# Mutations at the interface of a minibinder with response regulator PleD

The target is the response regulator PleD from Bacteroidota, possibly a single domain of it.

Target sequence: MAGVGKYSRIMLVDDNPMDNLVNSKLIESAGFAKSIKVFETAKETLEFLKNAKSDDLPEIIFLDIIMPGMDGFQFLEEFEKLGDGIVKQSKVVLLSTSDSFKDLNRANKNKLVRKFLNKPLTNEMLLAINI

Starting minibinder sequence: SELKELLDFIKEAIPEYEKRYKKAEEKGEDDDPERYERLLKYNERVLRYLREMEQEIGKEYEEELRKEAQ

Folding the sequences together gives this model.
């Protein structure tokens, strides 16, 4: 349902193309967002965010932890350097392939992380998000 | 219909994750047994969810067709 969504703009950052397709379709079918932007690398995502106008910034970034090159936690270090205007507007939800206690604990210690969820993004998870 | 499009997508996605599961199973633990176990469990979780959605959305689509026939 384009144009009617819980959020206006959200972002998916995941190096796995099939996971991006599935998660995009699930977000779309749930009516979760009016607009979904997808990036396969942390670097491209940071370049977009750095150059984006305020109106183009996502309200939520779904960020996969495991990515080649720059992983999700390394992304958050660089994301913080972009400044409070971007960081406070774009809330980060970390996505994991597993229930790793190590990653959960690390996510809980990171002030930029609003939620830690396991992939895939289920309809129940999307309905429960209110951030 | 939006239900038909979602159902078709789910039906196309399931074999892709089945293929991933089978390939991970055939590779075995390789050099990273924790990654191997994580990938198997993840693919199994995705498949379980997609199959549940296929069943539920399929029922909803059948109901949509019955209403349109009235």
């Amino acid at each position: 349902m384009a144009g009617v969504g819980k959020y206006s703009r959200i972002m998916l950052v995941d190096d796995n193309p099939m996971d991006n397709l599935v998660n995009s379709k699930l977000i779309e079918s749930a009516g979760f967002a009016k607009s979904i932007k997808v990036f396969e690398t942390a670097k491209e995502t940071l370049e977009f965010l750095k150059n984006a106008k305020s109106d183009d910034l996502p309200e939520i970034i779904f960020l996969d932890i495991i990515m080649p090159g720059m992983d999700g936690f390394q992304f958050l270090e660089e994301f913080e350097k972009l400044g409070d205007g971007i960081v406070k507007q774009s809330k980060v939800v970390l996505l994991s392939t597993s229930d790793s206690f190590k990653d959960l604990n690390r996510a809980n210690k990171n002030k930029l992380v609003r939620k830690f969820l396991n992939k895939p993004l289920t309809n129940e998870m999307l309905l429960a998000i209110n951030i | 219909s939006e239900l038909k499009e979602l159902l078709d997508f789910i039906k196309e996605a399931i074999p892709e994750y089945e293929k991933r599961y089978k390939k991970a199973e055939e590779k075995g633990e390789d050099d990273d047994p924790e990654r191997y176990e994580r990938l198997l469990k993840y693919n199994e979780r995705v498949l379980r969810y997609l199959r549940e959605m296929e069943q539920e959305i399929g029922k909803e689509y059948e109901e949509e067709l019955r209403k349109e026939a009235q």

All structures and binding outcomes described here come from computation, and none has been measured.

## The contacts around target M18, D19 and V22

The first candidate carries the binder mutations E2Q+F9L+R38Y+Y42R. In helix 1 of the starting design, E2 grazes target M1 and F9 rests on target L21, V22 and K25. In helix 2, R38 lies against target I66, T97 and S98, while Y42 hydrogen-bonds to target D19 and packs against D19, T97 and K119. Predicted binding is greatly reduced, and the starting design remains the incumbent. No reliable binding mode emerges. Losing both aromatic rings may be responsible, but the mutations cannot be judged separately.

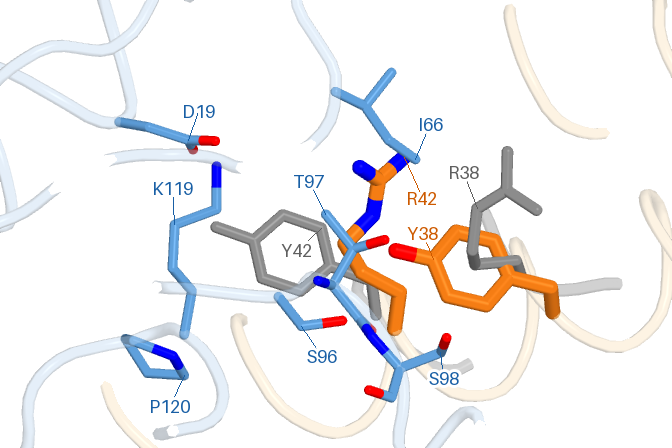
Y42R+R38Y, laid onto the earlier pose near target D19, I66, T97 and K119, with old side chains in gray, new ones in orange and target residues in blue. Dashes in these pictures mark polar contacts in a single prediction; some don't hold up in repeat predictions, and the text doesn't count them.

E12M+E16W replaces two helix 1 glutamates, of which E12 has no stable target contact and E16 lies against target M18. The pair is predicted to improve binding and becomes the incumbent. M12 and W16 both pack against M18, although binder R20 loses its hydrogen bond to target N16 and its salt bridge with target D19. Nonpolar side chains probably cover the methionine better than carboxylates do, enough to outweigh those losses.

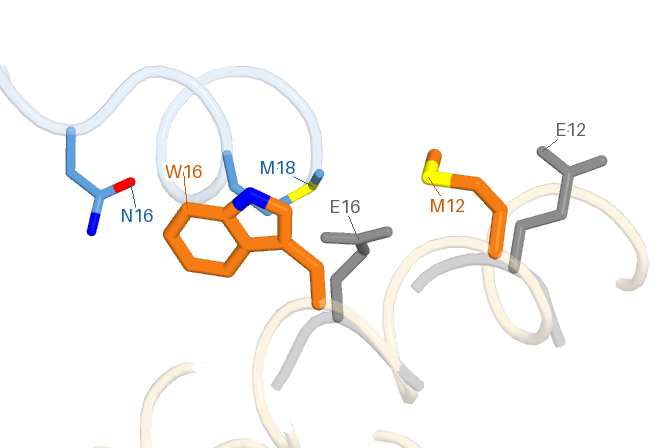
E12M+E16W beside target N16 and M18.

On this background comes Y17F+R45Y+L50Y+M53E. Binder Y17 touches target M18 and V22 and hydrogen-bonds to the side chain and backbone of D19, while R45 hydrogen-bonds to the target backbone at T97 and K119. L50 brushes target V22, and M53 rests on target L26. The candidate is predicted to bind far more weakly and is dropped. It cannot be placed with confidence. Removal of the Y17 hydroxyl and a new charge beside nonpolar L26 are both plausible causes.

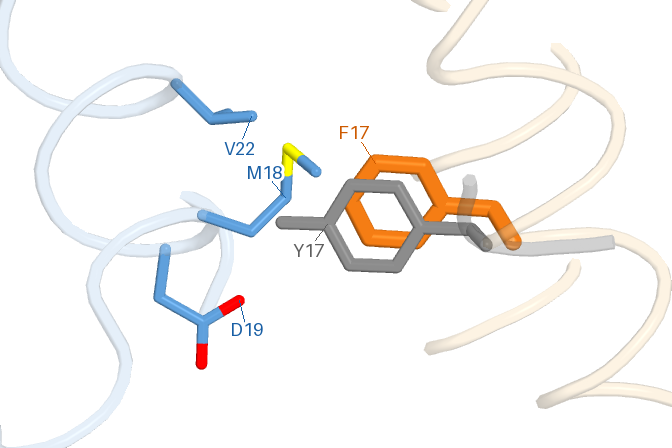
Y17F with target M18, D19 and V22.

## The target loops at T97 and K119

L6F+R38E alters the binder leucine that sits on target K25 and the arginine that spans target I66, T97 and S98. Predicted binding is essentially unchanged, so the incumbent stays. F6 reaches target S29 as well as K25. E38 gives up I66, keeps T97 and S98, and forms a hydrogen bond to T97. A positive charge at position 38 therefore seems dispensable, unless the two mutations offset each other.

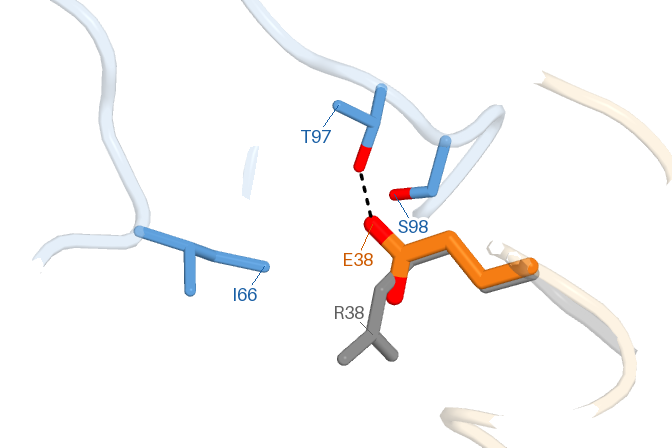
R38E next to target I66, T97 and S98.

Y42H+R45K changes the tyrosine bonded to target D19 and the arginine bonded to the backbone of target T97 and K119. The modelled interface holds about level, and the pair is not adopted. H42 reproduces the tyrosine's hydrogen bond and packing, which suggests that another polar aromatic ring can serve. K45 only skims target T97, D99, K119 and P120, so the arginine's backbone bonds appear not to be essential here.

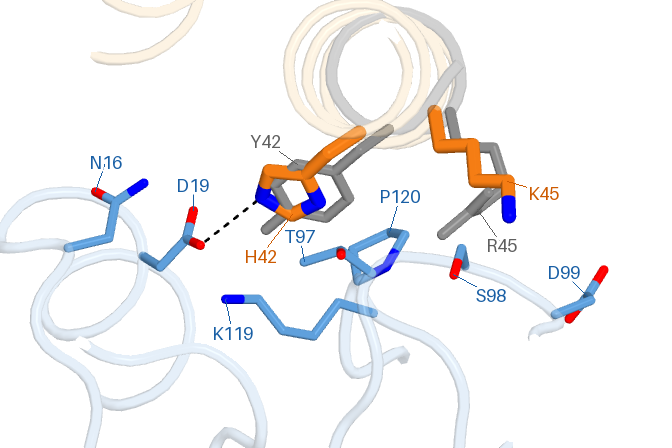
Y42H+R45K among target D19, T97, D99, K119 and P120.

In R45Y+Y49V, the same arginine is replaced along with binder Y49, which covers target L26, P120 and T122 and hydrogen-bonds to the backbone of N123. These mutations are predicted to weaken binding severely and are discarded. Y45 and V49 each contact only P120. Valine is probably too short to bridge the target's helix and loop, and it has no hydroxyl to offer N123, although the lost charge and bonds at position 45 may also contribute.

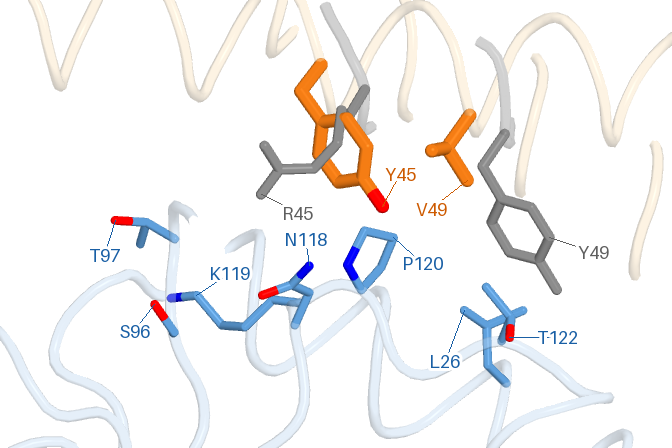
R45Y+Y49V facing target L26, T97, K119, P120 and T122.

## The target helix from M18 to S29

The next candidate is L6Y+F9W+M12R+V46A. In the incumbent, L6 meets target K25, F9 meets target L21, V22 and K25, M12 meets target M18, and V46 meets target P120. The modelled interface deteriorates sharply, leaving the incumbent in place. With no dependable complex to inspect, crowding by the larger rings, a charge beside M18 and a gap over P120 all remain possible explanations.

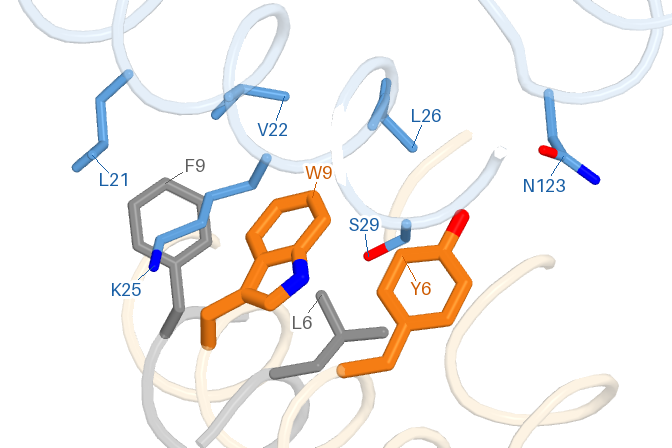
L6Y+F9W along target L21, V22, K25, L26 and S29.

M12W+Y17F+Y42Q+Y49Q combines a change at the methionine on target M18 with changes at binder Y17 and Y42, both bonded to target D19, and Y49, bonded to the backbone of target N123. The combination is predicted to impair binding greatly and is set aside. No convincing arrangement on the target is found. A likely reason is that the tyrosines provide ring packing and hydrogen bonding together, whereas phenylalanine and glutamine each supply only part of that chemistry.

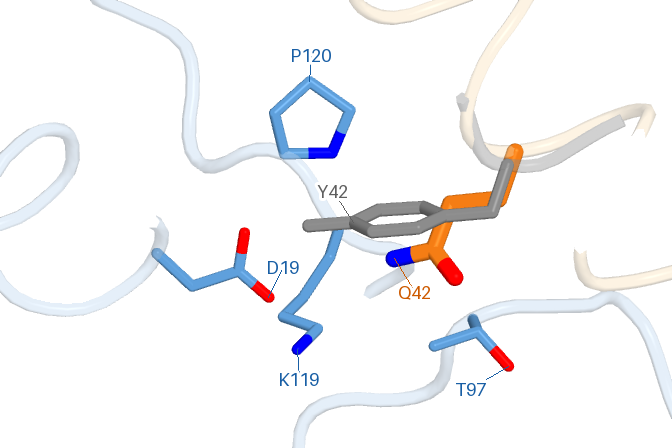
Y42Q, superimposed on the earlier pose, with target D19, T97, K119 and P120.

L6F+F9N acts on the binder leucine at target K25 and the phenylalanine over target L21, V22 and K25. Predicted binding is reduced, and the incumbent is retained. F6 spreads over target K25, L26 and S29, but N9 keeps only K25, and binder Y17 loses V22. New contacts elsewhere do not compensate: binder E5 forms a salt bridge with K25, A13 touches target M18, and W16 touches target N16. Because L6F was tolerated earlier, the small polar residue at position 9 is the likelier cause.

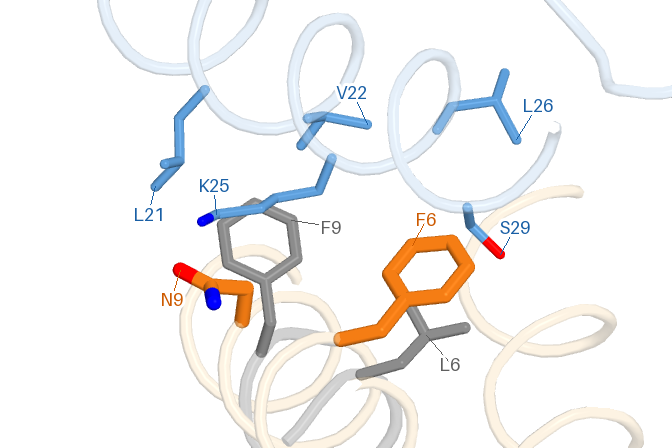
L6F+F9N against target L21, V22, K25, L26 and S29.

## The loop backbone and the edges of the interface

R20H+R45P replaces binder R20, now only in marginal contact with target N16, and R45, the hydrogen-bond donor to target T97 and K119. This candidate is predicted to bind much more weakly and is not kept. H20 makes no lasting contact, P45 scarcely reaches target K119 and P120, and binder R38 loses target S98. Proline lacks a backbone amide hydrogen and may distort helix 2, in addition to removing the long charged side chain.

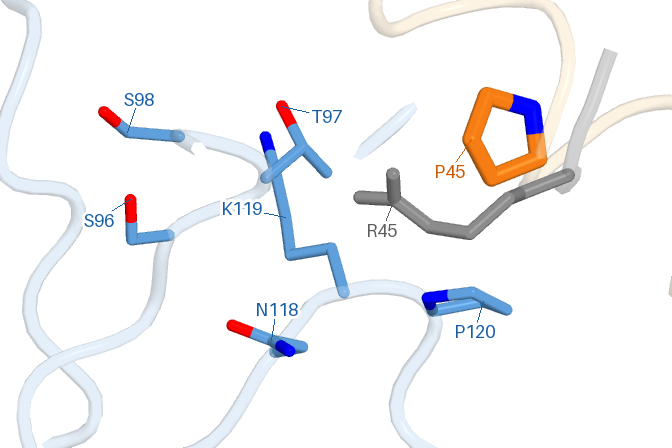
R45P near target T97, S98, K119 and P120.

L6F+K41A pairs the mutation facing target K25 with one at binder K41, which has no persistent target partner. There is no appreciable change in predicted binding, and neither mutation is carried forward. F6 lies on target K25 and S29, while A41 stays out of the interface. The added S29 contact seems to bring little benefit in this setting.

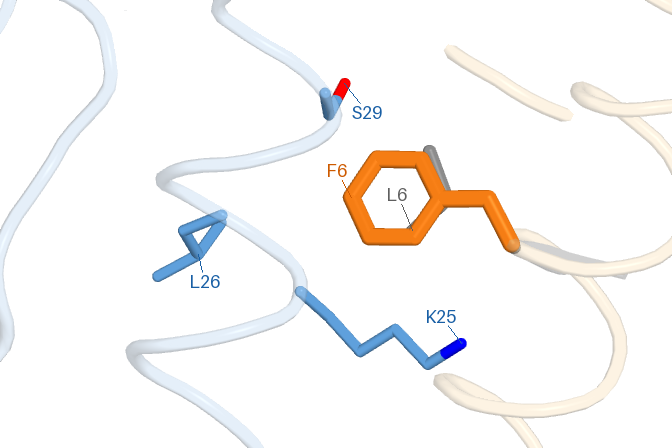
L6F beside target K25, L26 and S29.

W16S+R45S puts serine in place of the tryptophan on target M18 and the arginine at the backbone of target T97 and K119. The modelled interface deteriorates, so the incumbent stands. S16 still touches M18, whereas S45 makes only glancing contact with target P120. Serine presumably covers less of the methionine and is too short to reach the loop backbone, and either effect could account for the result.

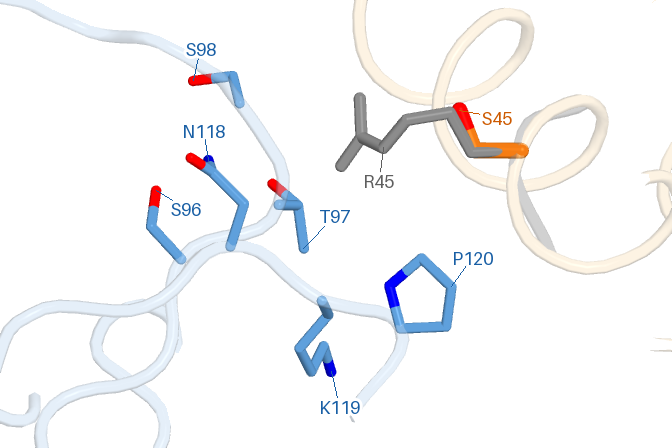
R45S with target T97, N118, K119 and P120.

Y17R+R38Q changes the tyrosine that engages target M18, D19 and V22, together with the arginine on target I66, T97 and S98. A large reduction in binding is predicted, and the candidate is rejected. Its position on the target is unresolved. Since position 38 accepted glutamate, suspicion falls mainly on Y17R: arginine could in principle pair with D19, but may be a poor substitute for a ring against M18 and V22.

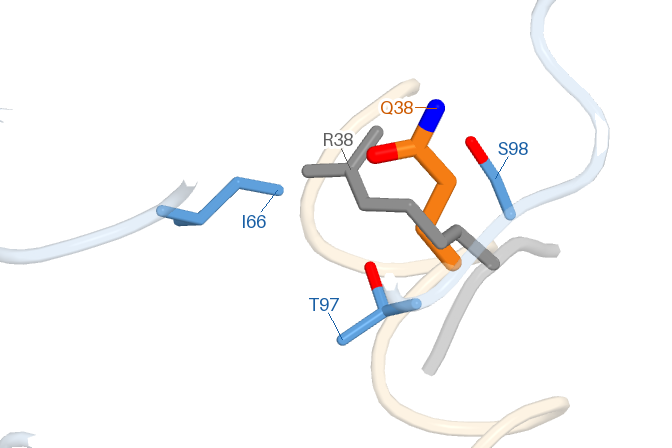
R38Q alongside target I66, T97 and S98.

## The surface around target L26

In L6F+K27A+L39Q+M53V, two of the replaced binder residues touch the target, L6 at K25 and M53 at L26, while K27 and L39 make no consistent contact. The set is predicted to strengthen binding, and all four mutations pass into the new incumbent. F6 packs against target K25, L26 and S29, and none of A27, Q39 or V53 steadily touches the target. The shorter valine may leave room for F6 on L26, although F6 also reached L26 in L6F+F9N. Earlier candidates with L6F brought no gain, and the contacts do not establish which mutation matters.

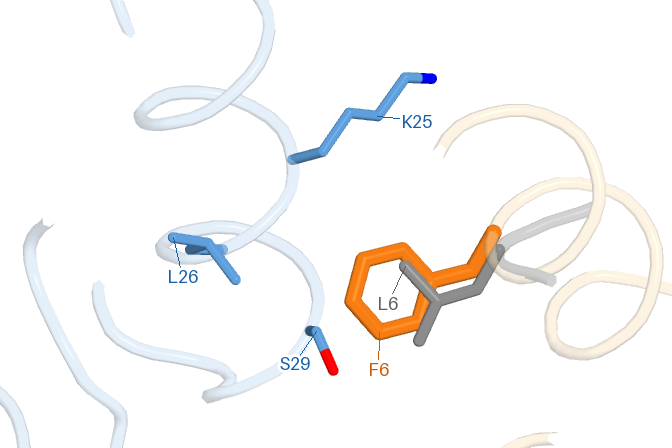
L6F in the region of target K25, L26 and S29.

## The site between target D19 and K119

Y17N+Y42E+R45K+L50A replaces both tyrosines bonded to target D19, the arginine bonded to target T97 and K119, and the leucine that grazes target V22. Relative to the new incumbent, predicted binding is strongly reduced, and the mutations are not retained. N17 keeps only target M18. E42 forms a salt bridge with K119 and hydrogen bonds to target N16 and T97, but sits close to the like charges of target D14, D19 and D64. K45 bonds to the T97 backbone and touches target P120, while A50 has no stable partner.

The binder also shifts. Its L3 gains target N123, and F6 and I10 gain V22, while F6 loses target S29, F9 loses V22 and W16 loses M18. Repulsion among the carboxylates and the missing bonds to D19 probably outweigh the new interactions.

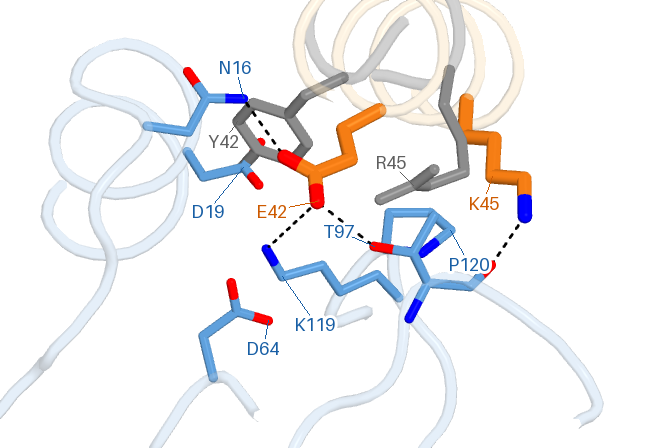
Y42E+R45K, with the old binder laid onto the new pose, near target N16, D19, D64, T97 and K119.

F9W+M12F+Y42L+R45Y alters binder F9 on target L21, V22 and K25, M12 on target M18, Y42 at target D19, and R45 at target T97 and K119. The candidate is predicted to bind far more weakly, and the incumbent is kept. No trustworthy bound structure results. Leucine's side chain cannot hydrogen-bond to D19, which may contribute, and F9W and R45Y have each appeared only in strongly disfavored combinations.

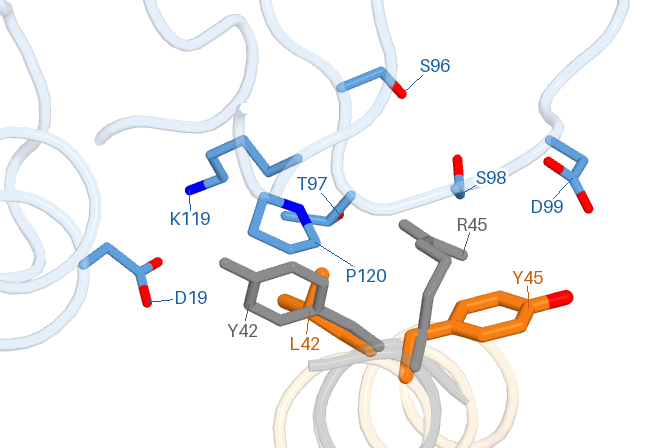
Y42L+R45Y, overlaid on the earlier pose, with target D19, T97, K119 and P120.

## The interface as a whole

The best design is the starting minibinder with L6F+E12M+E16W+K27A+L39Q+M53V. It is predicted to bind more tightly than the start, and its interface is modelled with confidence.

Final sequence: SELKEFLDFIKMAIPWYEKRYKKAEEAGEDDDPERYERQLKYNERVLRYLREVEQEIGKEYEEELRKEAQ

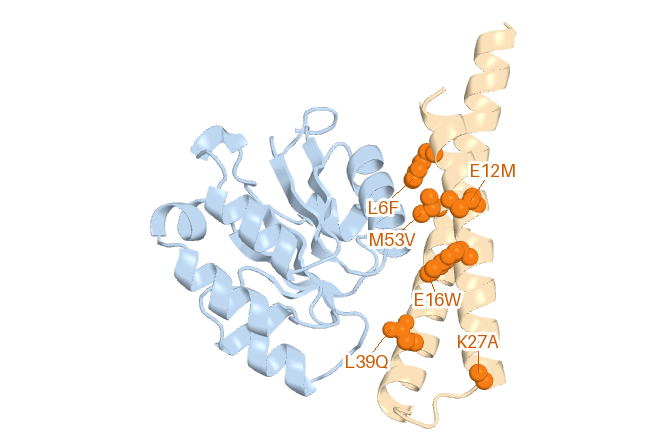
The whole final complex, with the target in pale blue, the binder in pale orange and the side chains that differ from the start as orange spheres.

Along the target helix, the predictions favor sizeable nonpolar side chains: binder M12 and W16 on target M18, F9 on target L21, V22 and K25, and F6 on target K25, L26 and S29. At target D19 they favor rings that can donate a hydrogen bond, with tyrosine at binder position 17 and tyrosine or histidine at 42.

Across the target loops, the favored design keeps V46 on target P120 and Y49 reaching from target L26 to N123. Position 45 appears to suit a long, positively charged side chain, arginine or lysine, whereas position 38 can tolerate either charge.

The predictions argue against an acidic residue at position 42, a small polar residue at 9, and proline, serine or tyrosine at 45. They also disfavor giving up the hydrogen-bonding rings at 17, 42 and 49. Because every candidate combines mutations, each of these preferences is an inference from grouped changes.